# Designing an antibody against a DUF2442 protein

The target, a DUF2442 domain-containing protein from an unclassified Aequorivita: MTSKIISFEFIKDYEVRISFDDGQKFEIDLAKYLGKGFARELLDKKKFGELYIEPGGGLAWPNGYDICPVFLRNIVDKEKSELST

The starting antibody Fv: VH: EVQLQESGPSLVKPSQTLSLTCSVTGDSITREYWSWIRKFPGNKLEYMGYISAGGGAKYHPSLKSRISITRDTSKNQYYLQLNSVTTEDTATYYCASHADGVWGAGTTVTVSS VL: DIVLTQSPATLSVTPGDSVSLSCRASQSAVNNVHWYQQKSHESPRLLIKYTDERASGIPSRFSGSGSGTDFTLSINSVETEDFGMYFCQQRFGFPYTFGGGTKLEIK

The predicted pose of the binder on its target:
């Protein structure tokens, strides 16, 4: 499974909707991944809103924190598998 | 349920500043993005810009020199200011939630001497 | 700017007919296209978000499809309350843009 994030959109609070290059899309609450270290700065919604797509298709912020697209894809695939059972 | 209501003058003279208020109920304006959209005579819609959950604004490039979108979180309101208006700014102005896609009723503004 | 071209400009139908409205983008909007209905003297109402997801409270006779540059709103068995204007919007690339609209009218 190799997917790059090609677009995102803010929803509410720390939720974003992301789209992968294979056309799959999902909504995810990013707050769960901002709880430690310098990532905690991103709980400030002004800084959170500076989210961009980095080369390679991951999510990143100017403070240097990033989230790998494979990690996010695995979360979505796990959640879909659990719902289908 | 989110509700939005526009308020402001219905008539503005050329070269003056158009100022509109959007009053939001049912959710906090600090949770999402909020839009200003206008509909010209002839049914053409233009997305004017937004204010983010964090208070930053982004503007249509053609309006950037004369538009301002701001908010007052204590009143749960956000605002449109459009400077130096001309008759081409005559339109129905809507505020709208970005995430829920809910629009206000709209307010018609005529720019005329 | 991503230009959205809606066709046809006007669609005249009898209640009970099924119809499709086209929205074509000048460059890819991926899946970030939304459909609105606007009846006379009303504000726009969100019907379909993100190409194919019905908004809350929207009847199942409305559906959306497409990807990239070609998007369609389908109305299965048009009802008299469905007549009015339909707009597509893309929110993939800023400035966000709207199509010119399709008027759905009674034949």
């Amino acid at each position: 499974m190799t997917s790059k994030i090609i677009s995102f959109e803010f929803i509410k609070d720390y939720e974003v909707r992301i789209s992968f290059d294979d056309g799959q899309k999902f909504e995810i609450d990013l707050a769960k991944y901002l709880g430690k270290g310098f990532a905690r700065e991103l709980l400030d919604k002004k800084k959170f809103g500076e989210l961009y797509i980095e080369p390679g298709g991951g999510l990143a912020w100017p403070n240097g924190y990033d989230i790998c697209p494979v990690f996010l894809r695995n979360i979505v695939d796990k959640e879909k598998s659990e719902l289908s059972t | 349920e989110v509700q939005l209501q526009e308020s402001g003058p219905s008539l503005v003279k050329p070269s003056q500043t158009l100022s509109l208020t959007c009053s939001v109920t049912g959710d906090s304006i600090t949770r999402e993005y909020w839009s200003w959209i206008r509909k010209f005579p002839g049914n053409k819609l233009e997305y004017m810009g937004y204010i983010s959950a964090g208070g930053g604004a982004k503007y249509h490039p053609s309006l950037k020199s004369r538009i301002s979108i701001t908010r007052d979180t204590s009143k749960n309101q956000y605002y449109l200011q459009l400077n130096s208006v001309t008759t081409e700014d005559t339109a129905t102005y809507y505020c709208a939630s970005h995430a829920d896609g809910v629009w206000g009723a709209g307010t018609t503004v005529t720019v005329s001497s | 700017d991503i230009v959205l071209t809606q066709s046809p400009a006007t669609l005249s139908v009898t209640p009970g007919d099924s119809v499709s409205l086209s929205c074509r983008a000048s460059q890819s909007a991926v899946n970030n296209v939304h459909w609105y209905q606007q009846k006379s003297h009303e504000s726009p109402r969100l019907l379909i978000k993100y190409t194919d997801e019905r908004a809350s409270g929207i009847p199942s006779r409305f559906s959306g499809s497409g990807s990239g540059t070609d998007f369609t709103l389908s109305i299965n068995s048009v009802e008299t309350e469905d007549f009015g204007m339909y707009f597509c919007q893309q929110r993939f690339g800023f400035p966000y843009t709207f199509g010119g609209g399709t008027k759905l009218e009674i034949k």

The site spans a set of strands, including the stretch from I6 to K12 and the nearby R17, S19 and K25, along with D13 in a loop and K45 and K46 in a helix. Antibody residues carry H: or L: for the heavy or light chain, numbered sequentially along each, and target residues have no prefix.

All structures and binding outcomes here come from computer prediction, not measurement. Each step mutates the parent, meaning the best design so far.

## CDR-L2 and the heavy-chain loops

Does H:G56S + L:E53W leave predicted binding unchanged? No, it goes up, and both mutations carry forward. In CDR-L2, L:E53 forms salt bridges with R17 and K25, whereas the tryptophan lies against both and extends to F26 and E27. A broad ring may suit the long aliphatic stems of these charged residues. Position H:56, in CDR-H2, makes no lasting contact either way, but its share of the gain can't be separated out.

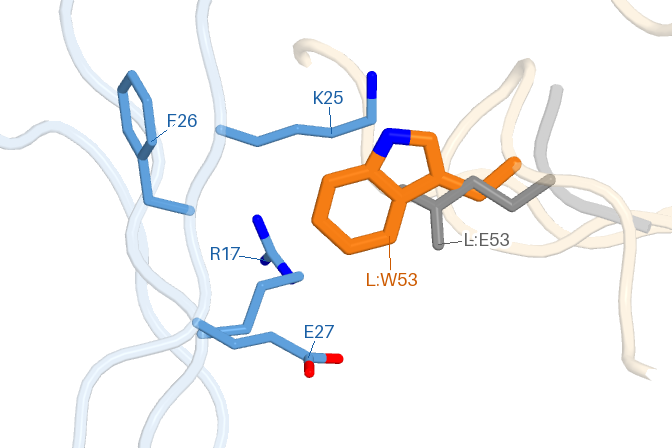
L:E53W beside R17, K25, F26 and E27, with the old side chain gray, the new one orange and target residues blue. Each close-up shows one of several predicted models, with close polar atoms joined by dashes; the text counts only contacts that most of the models share.

Is binding impaired by H:E32D? Not at all: it's predicted to improve, and this becomes the parent. Both acids rest against K12 from CDR-H1, and elsewhere L:N31 gains a hydrogen bond to R17. The shorter side chain may hold its negative charge more neatly near the lysine, though the local contacts show no difference.

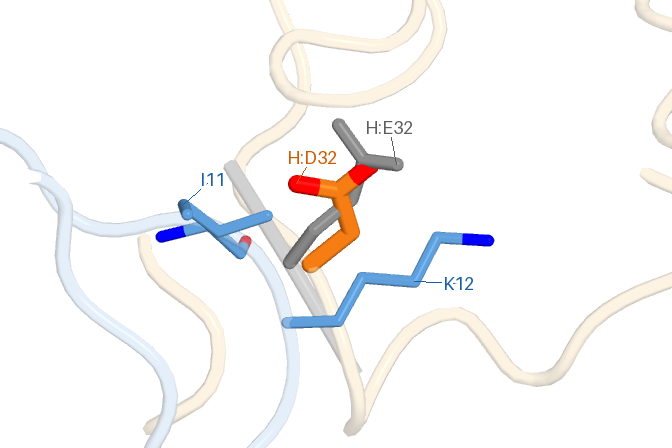
H:E32D with the target's I11 and K12.

How does H:G55K stack up against the parent? Behind it in predicted binding, so the glycine stays. In CDR-H2, H:G55 just grazes K46, while the lysine finds no stable partner. H:R31 now leans on K12, but adding positive charge near the lysine-bearing helix may be a poor match.

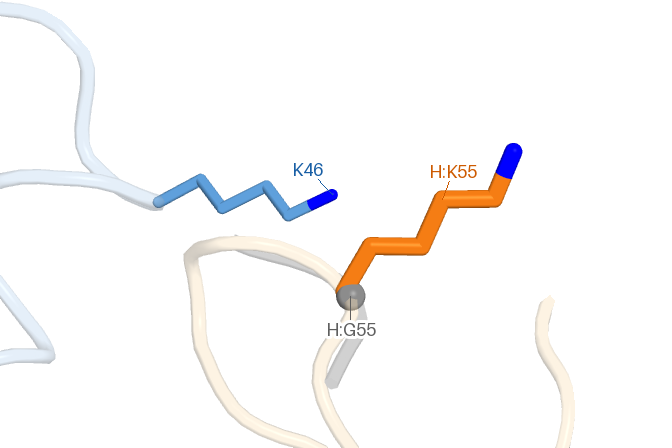
H:G55K near the target's K46.

Does H:G54P, one position earlier, leave modelled binding unchanged? No, it drops sharply, and the proline is discarded. It presses against K45 and K46, which the glycine only brushes. Other contacts appear too, including a salt bridge from L:K49 to E27, but H:D100 loses its salt bridge to K12. Proline's rigid backbone may shift the fit at a cost the extra contact can't repay.

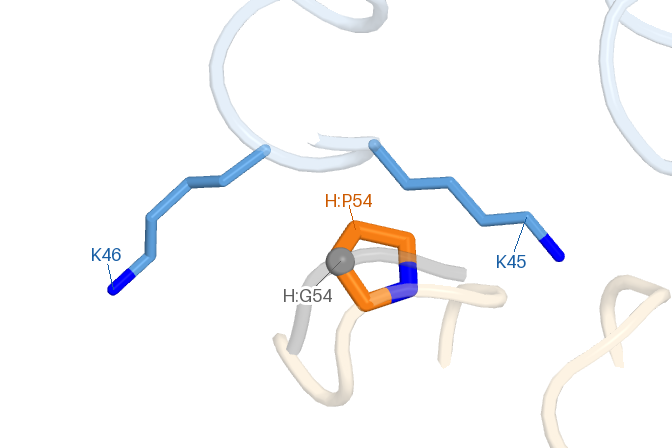
H:G54P with K45 and K46.

## The light chain along the strands

Is predicted binding impaired by L:N31F? No, it's enhanced, and the phenylalanine is kept. This CDR-L1 position trades hydrogen bonds to R17 and S19 for ring packing against S19, G23 and K25. Having no side chain, G23 plausibly leaves room for a flat ring. Nearby, L:V30 reaches S7, L:N32 moves its hydrogen bonding from E9 to S7 and the F8 backbone, and H:H98 lets go of E9.

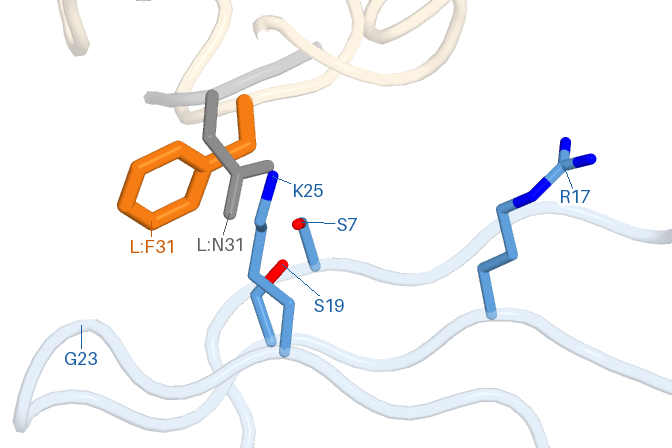
L:N31F among S7, R17, S19, G23 and K25.

Where does L:Y50S stand against the parent? Ahead of it in the prediction, so it takes over. The CDR-L2 tyrosine hydrogen-bonds to S7 and S19 and lies against E9, R17 and K25. Serine keeps the R17 contact and a backbone hydrogen bond to K25, and adds another hydrogen bond to that lysine. L:N32 settles against E9, while L:F31 leaves S19. A smaller residue may relieve crowding between the aromatics now at L:31 and L:53.

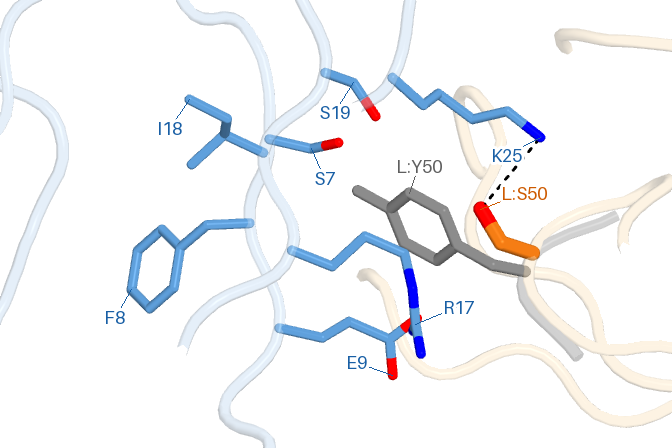
L:Y50S with S7, E9, R17, S19, K25 and their neighbors.

Does H:G55T + L:K49R leave computed binding where it is? No, it falls a long way, and neither is kept. Threonine loses the glycine's faint touch on K46. At framework position L:49, arginine sits near the like-charged R17 just as lysine does, and L:F31 regains S19. These small shifts don't explain the drop, although both replacements of H:G55 so far appear in weaker designs.

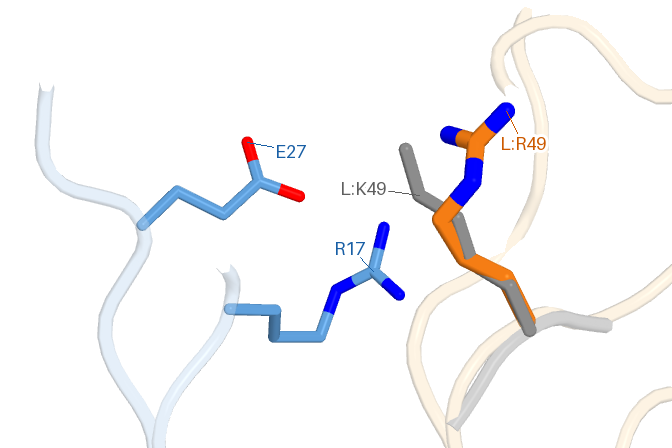
L:K49R near R17 and E27.

Is binding impaired by L:N32R? Yes, severely in the prediction, so asparagine remains. The CDR-L1 arginine forms a salt bridge with E9 and a hydrogen bond to the F8 backbone, and H:H98 returns to E9. But the asparagine's hydrogen bond to S7 goes, as do L:V30's contact with S7 and L:H34's hydrogen bond to E9. The long side chain seems to disturb its neighbors despite having a complementary charge.

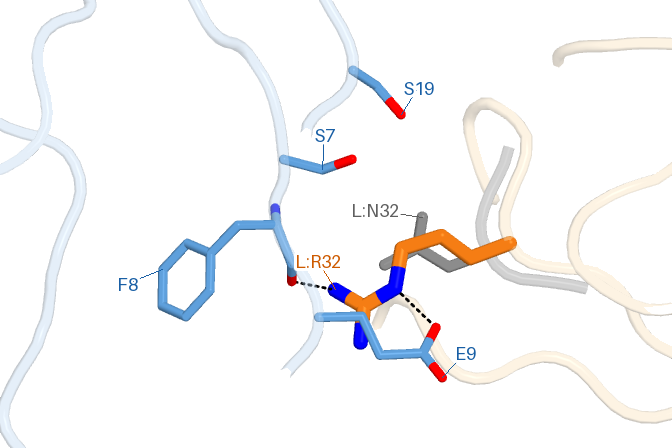
L:N32R with S7, F8, E9 and S19.

## Around F10, K12 and K25

How does H:Y33D + L:D52W compare with the parent? Far behind in predicted binding, and the pair is dropped. In the parent, H:Y33 of CDR-H1 rests on F10, and L:D52 of CDR-L2 forms a salt bridge with K25. The variant yields no reliable bound structure, so its contacts are unknown. Losing the aromatic contact, the charge pair or both could be responsible.

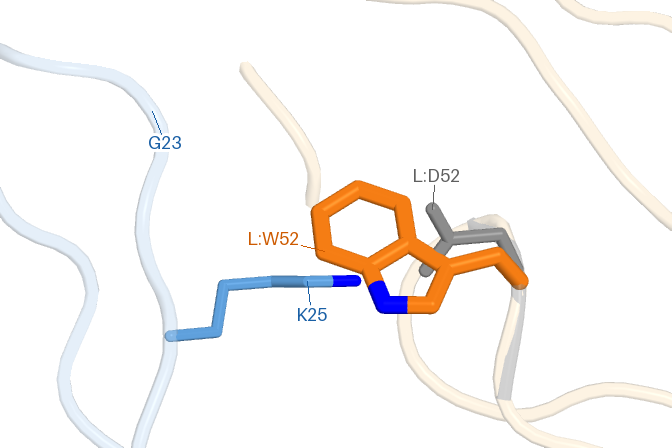
L:D52W near G23 and K25, with the variant laid onto the earlier design's pose.

Does H:D100W leave expected binding intact? No, it goes down steeply, so the aspartate stays. Its salt bridge from CDR-H3 to K12 gives way to a glancing tryptophan contact. H:D32 also leaves K12, and H:H98 loses a hydrogen bond to the F10 backbone. This lysine appears to want a compact, charged partner.

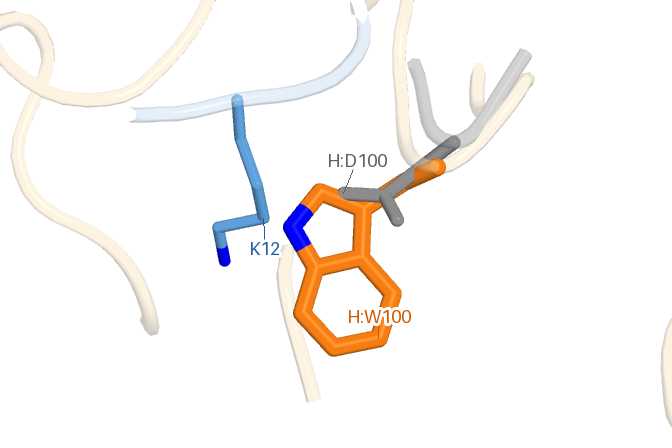
H:D100W beside K12.

Is predicted binding hurt by H:D32N? Yes, and the parent stands. Asparagine is nearly the same shape as aspartate and still lies against K12, but it is neutral, and H:H98's hydrogen bond to the F10 backbone disappears. This suggests that charge matters here even without a direct salt bridge.

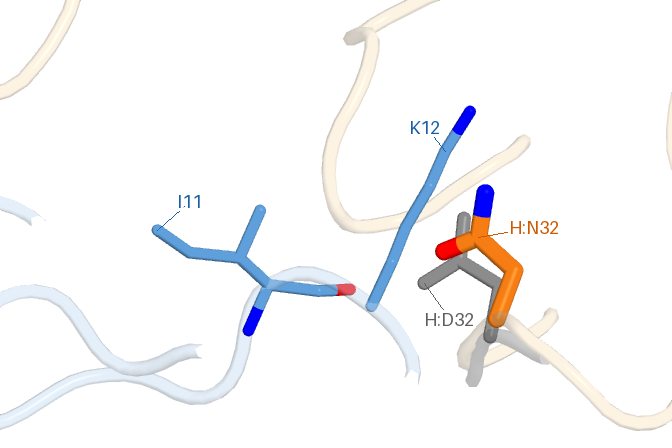
H:D32N with I11 and K12.

## CDR-L1, CDR-L3 and CDR-H1

How does L:N32K fare against the parent? Its modelled binding is far weaker, so it is set aside. Like arginine, lysine touches E9, bonds to the F8 backbone and brings H:H98 back to E9, though it forms no salt bridge. The S7 contacts of L:N32 and L:V30 vanish again, along with L:H34's bond to E9, and L:S50 comes off R17. Long, positive side chains seem to fit this spot badly.

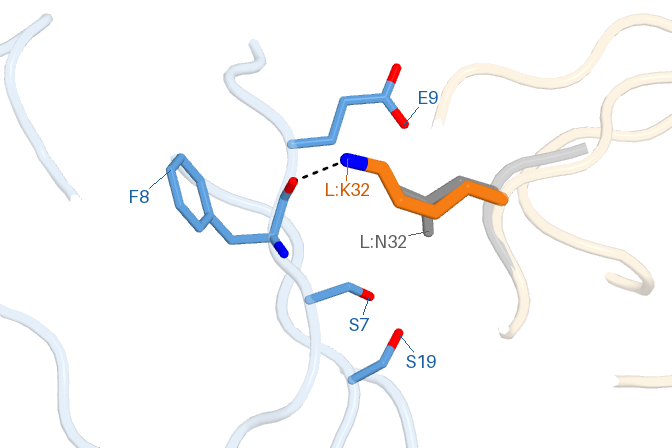
L:N32K with S7, F8, E9 and S19.

Does L:F31E + L:F92G leave predicted binding unchanged? No, it goes down, and both rings stay. Glutamate only skims K25, where L:F31 covers G23 and K25, and glycine gives up the packing of CDR-L3's L:F92 on S7. L:N32 switches its hydrogen bond from S7 to E9, which gains H:H98 and loses L:H34 as a partner. Lost aromatic packing is a likely cause, but neither mutation can be singled out.

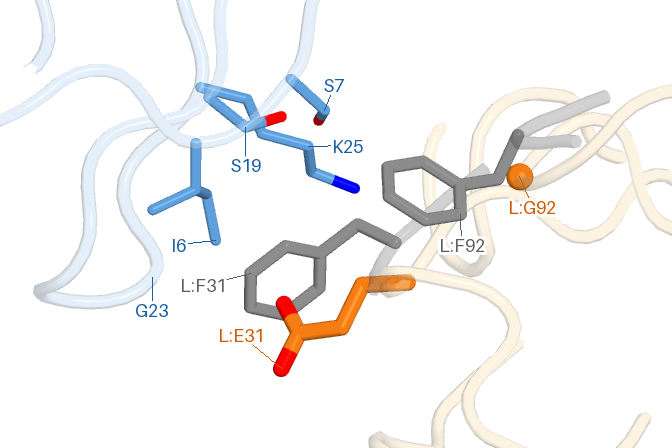
L:F31E + L:F92G with I6, S7, S19, G23 and K25.

Is binding impaired by H:D32G? Yes, it's predicted to weaken, and aspartate is retained. Glycine makes only slight contact with I11 and K12. H:A99 slips off K12, L:S50 leaves R17, and H:H98 again loses the F10 backbone. Taken with the glutamate and asparagine results, this suggests the position needs both short reach and negative charge.

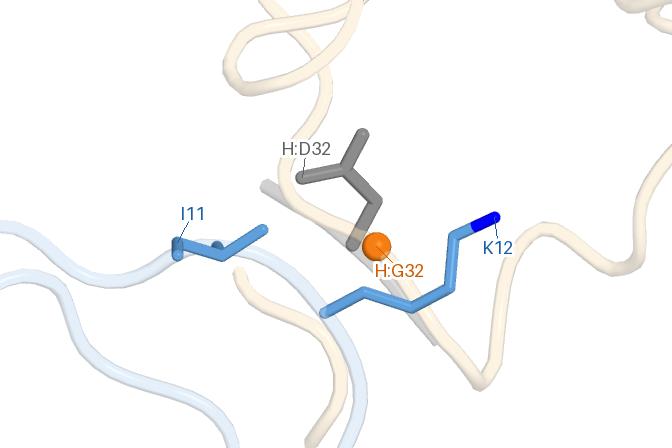
H:D32G with I11 and K12.

How does H:T30S + L:N32D stack up? Roughly level in predicted binding, so the parent is unchanged. In CDR-H1, serine keeps threonine's hydrogen bond to K45, which uses the antibody's backbone. Aspartate preserves L:N32's bond to S7 and its contact with E9, despite the like charge. Size may count for more than charge at L:32, though the paired mutations could offset each other.

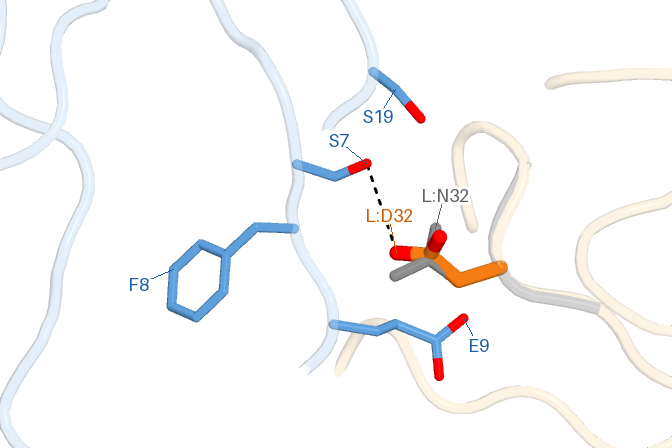
L:N32D with S7, F8, E9 and S19.

## What this target wants

The best design carries H:E32D + H:G56S + L:N31F + L:Y50S + L:E53W. It is predicted to bind far better than the start, with a confidently modelled interface.

Its sequence: VH: EVQLQESGPSLVKPSQTLSLTCSVTGDSITRDYWSWIRKFPGNKLEYMGYISAGGSAKYHPSLKSRISITRDTSKNQYYLQLNSVTTEDTATYYCASHADGVWGAGTTVTVSS VL: DIVLTQSPATLSVTPGDSVSLSCRASQSAVFNVHWYQQKSHESPRLLIKSTDWRASGIPSRFSGSGSGTDFTLSINSVETEDFGMYFCQQRFGFPYTFGGGTKLEIK

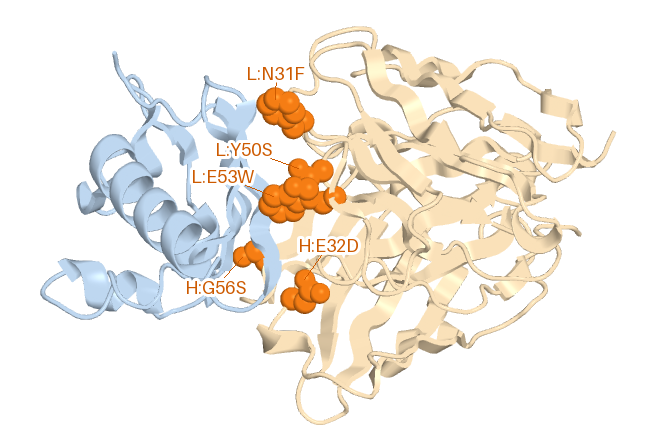
The final complex, with the target pale blue, the binder pale orange and side chains that differ from the start as orange spheres.

The predictions favor short acids around K12, especially H:D32 and H:D100, with H:D27 supplying a further salt bridge. Across R17 and the stretch from G23 to E27, they favor aromatics at L:31 and, less certainly, L:53, with a small serine at L:50. Position L:32 does best with a short polar side chain that bonds to S7, while L:H34 and L:R91 engage E9.

H:Y33 on F10, L:D52 on K25 and L:F92 on S7 look worth keeping, though each is changed only as part of a pair. H:R31 on D13 and the H:30 backbone on K45 also persist from start to finish.

The predictions argue against long basic residues at L:32, removing the acids near K12, and replacing the glycines at H:54 and H:55. On this surface, a new salt bridge or closer packing can still come with weaker predicted binding when existing contacts give way.